# Side-chain replacements in a minibinder for anaerobic ribonucleoside-triphosphate reductase-activating protein

The target is bacterial anaerobic ribonucleoside-triphosphate reductase-activating protein.

Target sequence: MNFHQYYPIDVVNGPGTRCVLFVSGCVHECRGCYNKSTWRLDSGKHFTQEDEDRIIADLQNTVIPRQGLTLSGGDPLHPQNLSAVRQLLLRVQAQCPGKDVWMWTGYTLGELSAEQQEVTALINVLVDGKFVQELKDPSLIWRGSGNQVIHYLR

Starting binder: NPWDEVYDRYRKKAESTDKEDLPVLRRQARRKLRSAYRQVAAANEEEAAELERMMNAALEYIKERQQ

Co-folded model of the target and the binder:
């Protein structure tokens, strides 16, 4: 798995203070998405064990405690990202009790494969649906367009 | 200072937001920053004070850009 950006502290991409990982790879080709560089699975940097260890340590930080982890960017549920995302989330569950997980995906909840559902079983909130320019609504919280839905899974 | 990077992200977001949408951005930013403030303040009052200074600066920048 590759990623474009990691924010150790963020307040934009979910509630409270968060660690945020923007993964590479997207199949949705959203019109009006200006970050087309994230569509390639081989774009960005390789996500290593050291990167994973850093995220776990940041979530455990007691000086500026995070509420949780956000997964976004390209698509965390892209089939080629699933193994690395699942591994990260299992560690978060085991080593970061009390931290939530928010995820954005261009897929819809009803179309997820069994393998994708194994990943979403490890998260608290899924914001689903691709950005649709014709439905753009800046007043929506956590969403860019009116087709997107916030699912409170856990 | 970790809050300086957060301020810079709000500044850039405001600069890429149409003027007509800046009031919505400011309202949503206030909600997000207050949520972060309450969560940090429960554990670290000194860092919560730094976050509050950044929060006020970011909200003022967005307000000024509406002009």
């Amino acid at each position: 798995m590759n990623f474009h950006q990691y924010y150790p502290i963020d307040v934009v991409n979910g509630p409270g203070t968060r660690c945020v990982l923007f993964v590479s790879g997207c199949v949705h080709e959203c019109r009006g998405c200006y970050n087309k560089s994230t569509w390639r699975l081989d774009s960005g940097k390789h996500f290593t064990q050291e990167d994973e260890d850093r995220i776990i340590a940041d979530l455990q930080n007691t000086v500026i405690p995070r509420q949780g982890l956000t997964l976004s960017g390209g698509d965390p549920l892209h089939p080629q990202n699933l193994s690395a995302v699942r591994q990260l989330l299992l560690r978060v569950q085991a080593q970061c009790p009390g931290k939530d997980v928010w995820m954005w995906t261009g897929y819809t909840l009803g179309e997820l494969s069994a393998e994708q559902q194994e990943v979403t079983a490890l998260i608290n909130v899924l914001v689903d649906g691709k950005f649709v320019q014709e439905l753009k609504d800046p007043s929506l919280i956590w969403r860019g367009s009116g087709n997107q839905v916030i699912h409170y899974l856990r | 200072n970790p809050w300086d990077e957060v301020y810079d992200r709000y500044r850039k977001k405001a600069e890429s937001t149409d003027k007509e949408d800046l009031p919505v951005l400011r309202r949503q930013a206030r909600r997000k920053l207050r949520s972060a403030y309450r969560q940090v303040a429960a554990a670290n009052e000194e860092e919560a004070a730094e976050l509050e200074r950044m929060m006020n600066a970011a909200l003022e920048y967005i307000k000024e850009r509406q002009q």

All structures and binding effects here are inferred by computation, not observed in experiments.

## Step 1: R9Q, Y10M, V24F, Q39E

Binder Arg9 forms a salt bridge with target Asp10, Tyr10 rests on target Val11 and Val12, Val24 grazes target Pro138, and Gln39 hydrogen-bonds to target Thr17 and Pro65. Is the variant a stronger binder?

Prediction: No, it binds about as well, so the start remains the working design. Gln9 hydrogen-bonds to target Asp10 and Phe24 settles against Pro138 and Ser139, while Met10 loses Val11 and Glu39 loses Pro65. Gains and losses may cancel.

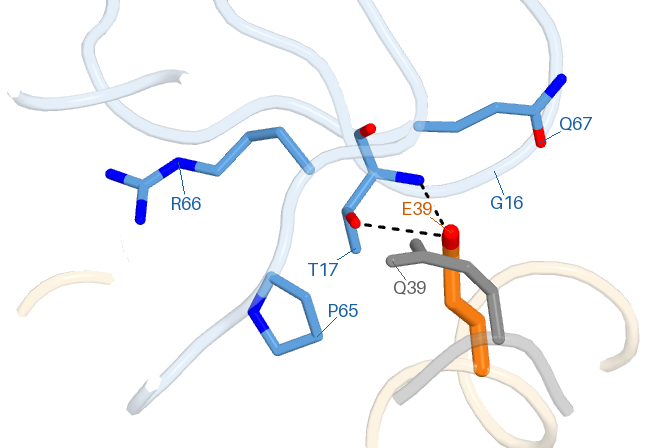
Q39E near target Thr17, Pro65 and Gln67, with the old side chain gray, the new one orange and target residues blue. The close-ups each come from a single predicted structure, whose polar contacts are dashed; the text counts only contacts that most of the models share.

## Step 2: D21Q, L33R, A36I, A43L

In the binder's second helix, Asp21 touches target Pro138, Leu33 and Ala36 meet Val11, and Ala43 meets Pro65. Do these replacements reduce the binder's hold?

Prediction: Yes, greatly. No reliable complex emerges. Larger side chains at the alanine sites may crowd the target, and arginine is a poor match for valine.

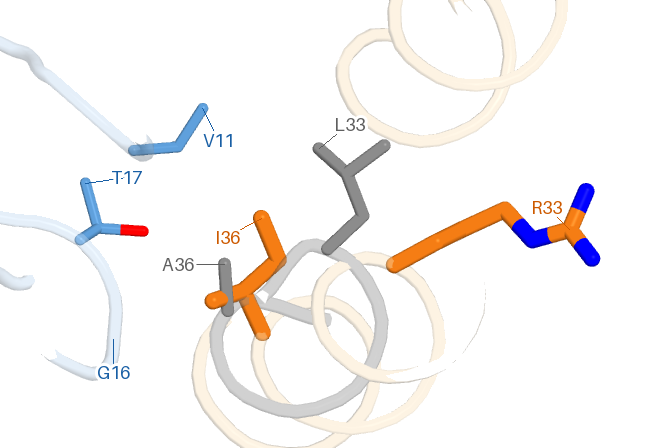
A36I and L33R near target Val11, Gly16 and Thr17.

## Step 3: R9S, V24I, A43L, L51F

Binder Arg9 pairs with target Asp10, Val24 skims Pro138, Ala43 meets Pro65, and Leu51 has no lasting contact. Is the variant a weaker or stronger partner?

Prediction: Much weaker, it appears, and its placement is uncertain. Serine's short reach or leucine's bulk could be responsible.

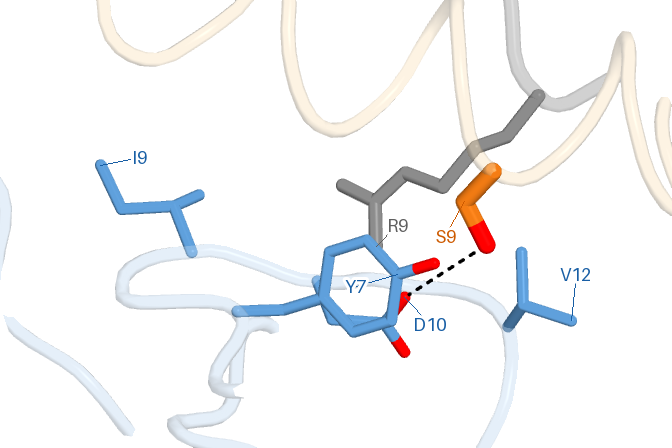
R9S near target Tyr7 and Asp10.

## Step 4: R9P, Y10F

In the first helix, binder Arg9 bonds to target Asp10 and the Ile9 backbone, while Tyr10 covers Val11 and Val12. Does this variant bind more strongly?

Prediction: No, it is weaker. Phe10 keeps both target valines, but Pro9 makes no polar contacts. Proline also strains helices, making it the likelier cause.

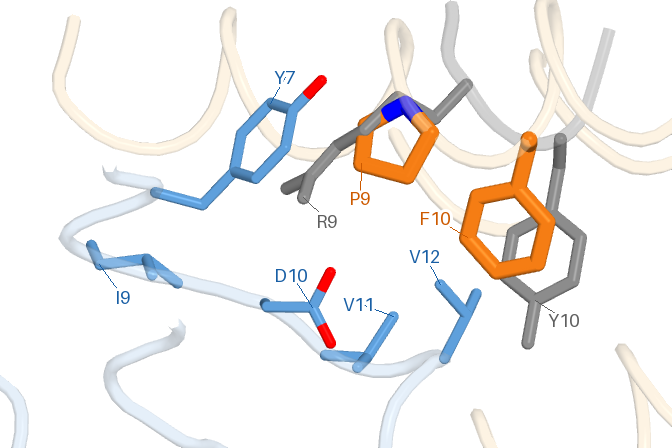
R9P and Y10F near target Asp10, Val11 and Val12.

## Step 5: R9V, D21G

Binder Arg9 lies against target Tyr7 and Asp10, and Asp21 against Pro138. Do the replacements loosen the hold?

Prediction: Yes, it is reduced. Val9 only brushes target Val12, and Gly21 loses steady contact. Both probably lack reach, and neither favors a helix.

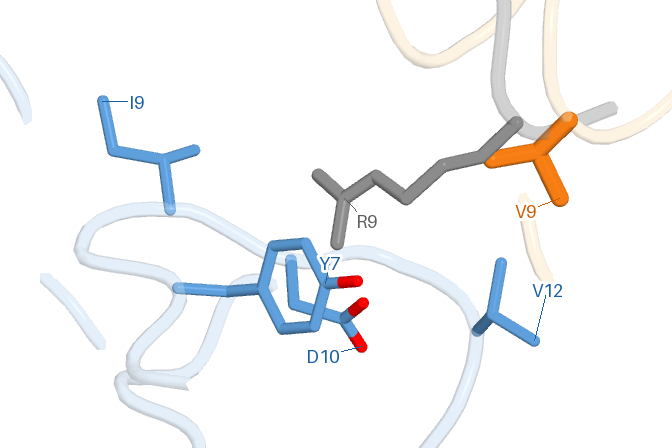
R9V near target Tyr7, Asp10 and Val12.

## Step 6: R9P, Y10S, A36E, Q39V

Binder Arg9, Tyr10 and Ala36 contact the target's Asp10–Gly16 stretch, and Gln39 bonds to Thr17 and Pro65. Does a weaker or stronger partner result?

Prediction: Far weaker, it seems, with no dependable binding arrangement. Lost polar bonds, a missing aromatic ring and a charge beside target Val11 could all contribute.

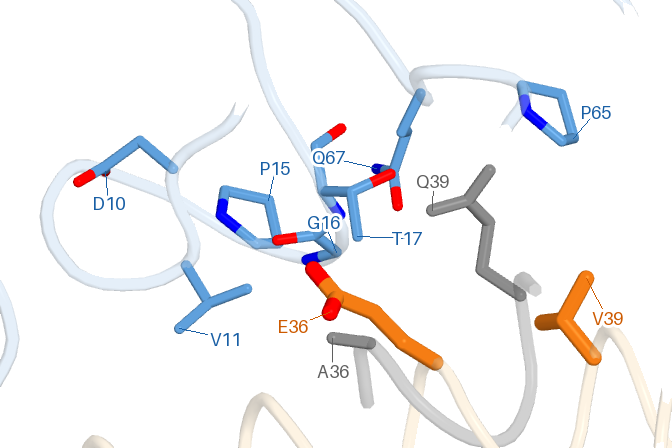
Q39V and A36E, overlaid on the earlier design's pose, near target Val11, Gly16 and Thr17.

## Step 7: D21T, A36Q, A43E, E47F

Binder Asp21 touches target Pro138, Ala36 sits against Val11 and Gly16, Ala43 against Pro65, and Glu47 against Ile64. Is this a stronger binder?

Prediction: No, it is much weaker, and the model cannot place it confidently. Both alanines grow again, hinting at limited room.

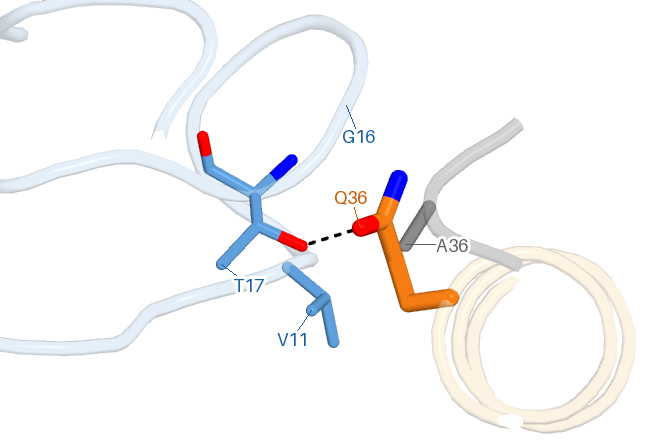
A36Q near target Val11, Gly16 and Thr17.

## Step 8: N44Y

Binder Asn44, in the loop after the second helix, hydrogen-bonds to the backbone of target Val63. Does tyrosine reduce the hold?

Prediction: Yes, sharply. This replacement alone leaves no trustworthy complex. Asparagine's compact amide probably secures the contact, and may shape the loop, in a way a large ring cannot.

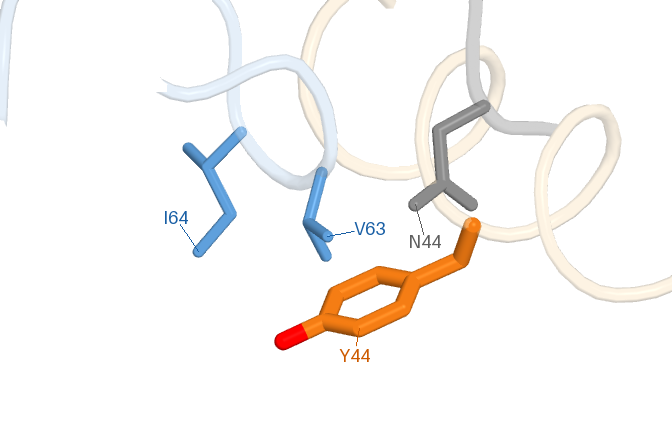
N44Y near target Val63 and Ile64.

## Step 9: V24A, Q39F

Binder Val24 lightly touches target Pro138 and Ser139, and Gln39 bonds to Thr17 and Pro65. Is the variant a weaker or stronger partner?

Prediction: Apparently neither. Ala24 meets target Pro138, Phe39 lies along Pro65, Arg66 and Gln67, and binder Asp21 gains a salt bridge to target Lys136. These contacts may offset the lost hydrogen bonds.

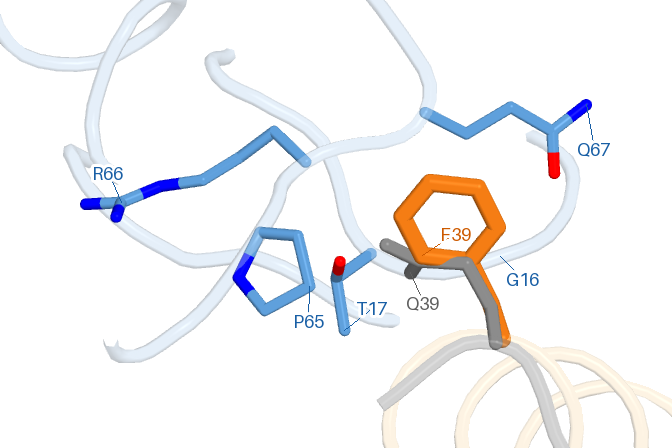
Q39F near target Pro65, Arg66 and Gln67.

## Step 10: R31L, E47K

Binder Arg31 has no stable target contact, while Glu47, in the third helix, rests on target Ile64. Is the variant a stronger binder?

Prediction: Yes, and it becomes the working design. Lys47 reaches target Val63 as well as Ile64, perhaps through its longer hydrocarbon stem. Leu31 makes no steady contact but could help indirectly.

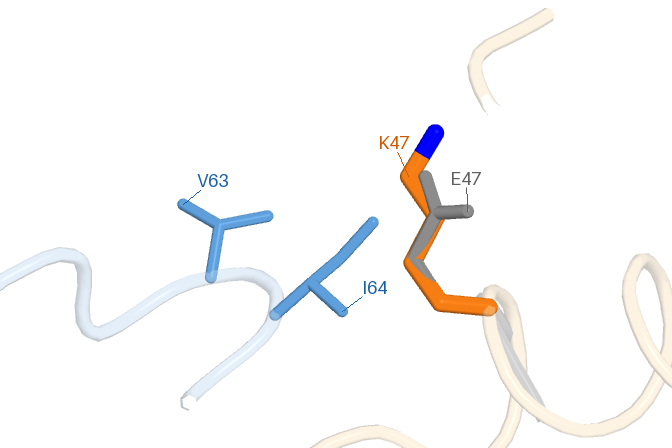
E47K near target Val63 and Ile64.

## Step 11: E5D, Q39E

Binder Glu5 grazes target Tyr7, and Gln39 bonds to Thr17 and Pro65. Do these replacements weaken the hold?

Prediction: Yes, severely, leaving no credible pose. Glutamate cannot donate glutamine's hydrogen bonds, and aspartate suits helices poorly. Yet Q39E is tolerated among step 1's replacements, so the cause is unresolved.

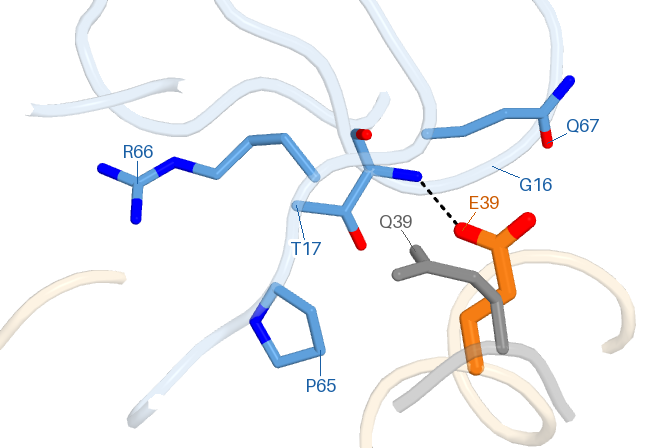
Q39E near target Thr17, Pro65 and Gln67.

## Step 12: L33I

Binder Leu33 lies against target Val11. Does isoleucine make a weaker or stronger partner?

Prediction: Seemingly neither, and Leu33 stays. Ile33 only skims target Val11, and binder Lys32 loses its backbone bond to target Val12, suggesting some tolerance for a looser fit here.

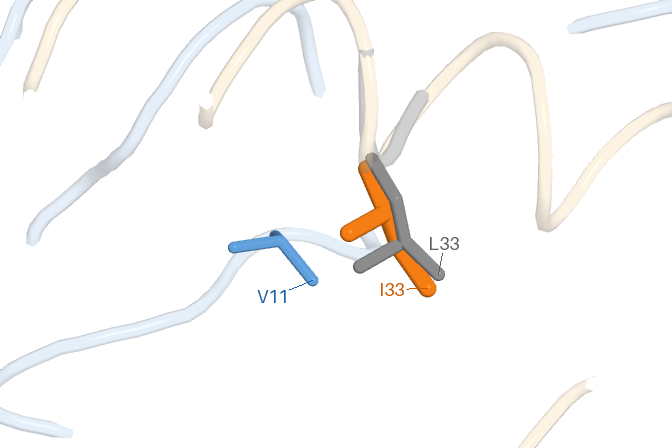
L33I beside target Val11.

## Step 13: R9M, D21N

Binder Arg9 contacts target Tyr7 and Asp10, and Asp21 touches Pro138. Is this variant a stronger binder?

Prediction: No, it binds about equally well and is not kept. Met9 shifts to target Val12, while Asn21 retains Pro138. Nonpolar contact may substitute for the salt bridge.

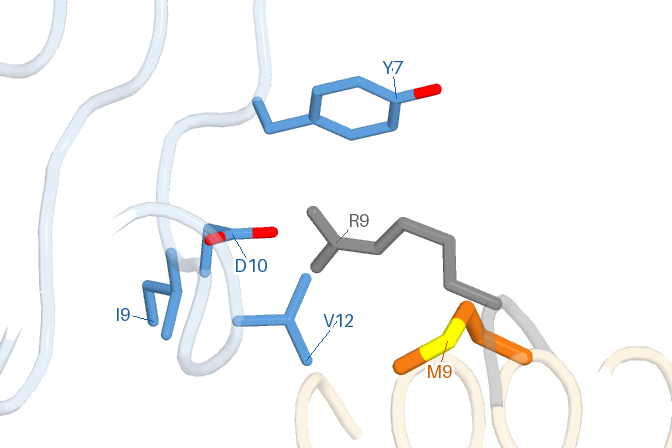
R9M near target Tyr7, Asp10 and Val12.

## Step 14: R9M, V24E, K32R, A36G

Binder Arg9 pairs with target Asp10, Val24 touches Ser139, Lys32 spans Val12, Ile141 and Trp142, and Ala36 meets Val11 and Gly16. Is the hold reduced?

Prediction: Yes, greatly. Met9 and Glu24 still contact the target, but Arg32 loses Ile141 and Gly36 makes only glancing contact. With R9M tolerated in step 13, suspicion falls on the others, especially glycine, which removes a close-fitting methyl group.

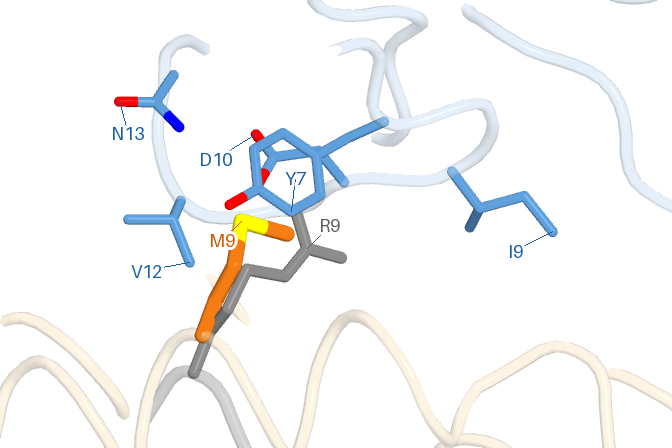
R9M near target Tyr7, Asp10 and Val12.

## Step 15: K13L

Binder Lys13, in the first helix, brushes target Val12. Is the leucine variant a weaker or stronger partner?

Prediction: Stronger, it appears, and it becomes the working design. Leu13 also just brushes target Val12, so contacts do not explain the gain. Leucine may better suit this nonpolar neighbor or steady the helix.

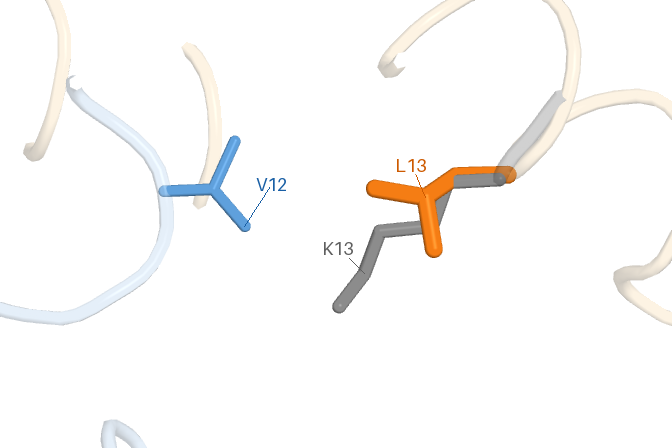
K13L beside target Val12.

## Step 16: D18P, L31R, K32I, K47E

Binder Asp18 has no steady contact, Leu31 grazes target Ile141, Lys32 bonds to the Val12 backbone, and Lys47 touches Ile64. Is the variant a stronger binder?

Prediction: No, it is far weaker. Ile32 keeps target Ile141 and Trp142 but cannot make the hydrogen bond. Reversing step 10's replacements may add to the loss, as may proline in the loop.

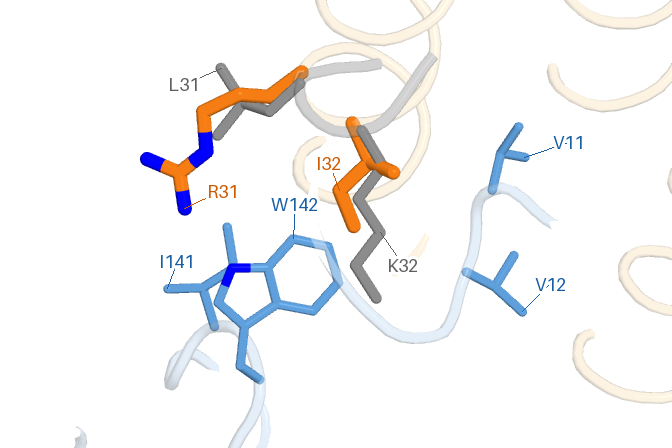
K32I and L31R near target Val12, Ile141 and Trp142.

## Step 17: D21E, L25F, R53K, Q66M

Binder Asp21 touches target Pro138, while Leu25, Arg53 and Gln66 make no lasting contact. Do these replacements reduce the hold?

Prediction: No, it becomes firmer, and this is the new working design. Glu21 adds a salt bridge to target Lys136, and binder Leu13 settles onto target Val12. Glutamate's extra reach plausibly helps, though the other three replacements could act through the fold.

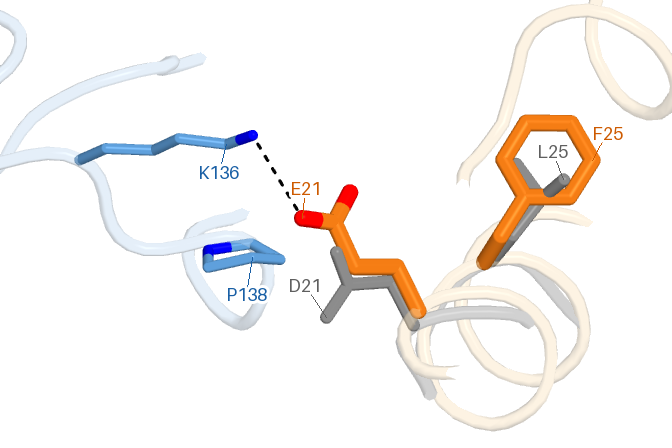
D21E and L25F near target Lys136 and Pro138.

## Step 18: L13Q, A43V

Binder Leu13 rests on target Val12, and Ala43 on Pro65. Is the variant a weaker or stronger partner?

Prediction: Weaker, it appears, so neither replacement is kept. Gln13 slips to a faint contact with target Val12, while Val43 retains Pro65. Lost nonpolar packing or valine's branching could explain the decline.

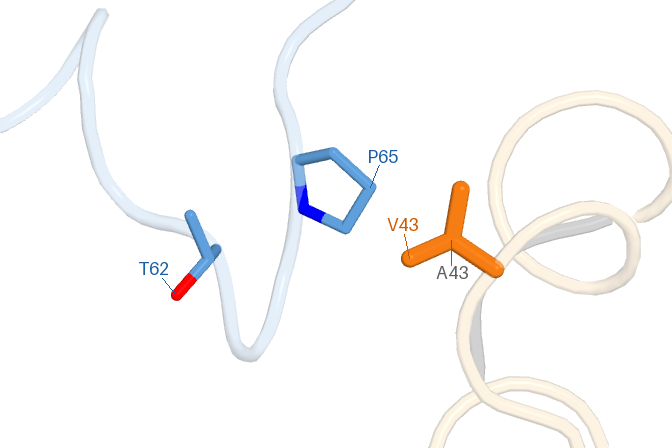
A43V near target Thr62 and Pro65.

## The final design

The best design comes from step 17 and carries K13L, D21E, L25F, R31L, E47K, R53K and Q66M. It is predicted to bind far better than the start, with a confidently modelled interface.

Final binder: NPWDEVYDRYRKLAESTDKEELPVFRRQARLKLRSAYRQVAAANEEKAAELEKMMNAALEYIKERMQ

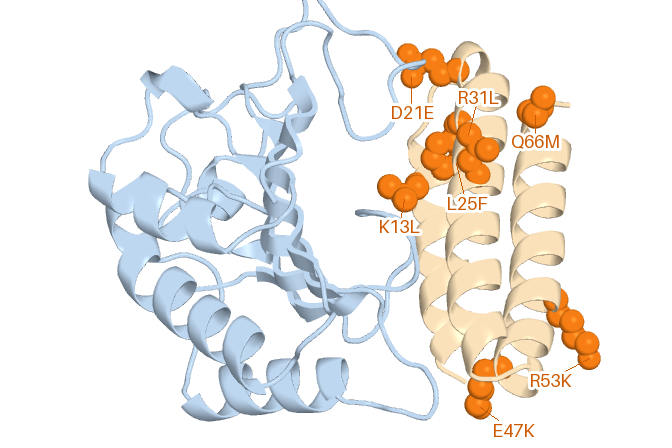
The final complex, with the target pale blue, the binder pale orange and side chains that differ from the start as orange spheres.

## What the target wants

The predictions favor nonpolar cover for target Ile9, Val11 and Val12, supplied by binder Trp3, Val6, Tyr10 and Leu13. Binder position 9 seems to prefer a long side chain: arginine pairs with target Asp10, and glutamine or methionine can be tolerated.

The target's loop backbone suits hydrogen-bonding side chains, namely binder Gln28, Lys32, Ser35, Gln39 and Asn44, although phenylalanine can stand in at 39. At the edges, the favored designs have glutamate at binder position 21 for target Lys136 and lysine at 47 along target Val63 and Ile64.

The predictions also favor keeping alanine at binder positions 36 and 43 and avoiding tyrosine at 44, proline or short side chains at 9, and the loss of Lys32. Of these cautions, only the one at 44 rests on a replacement made alone.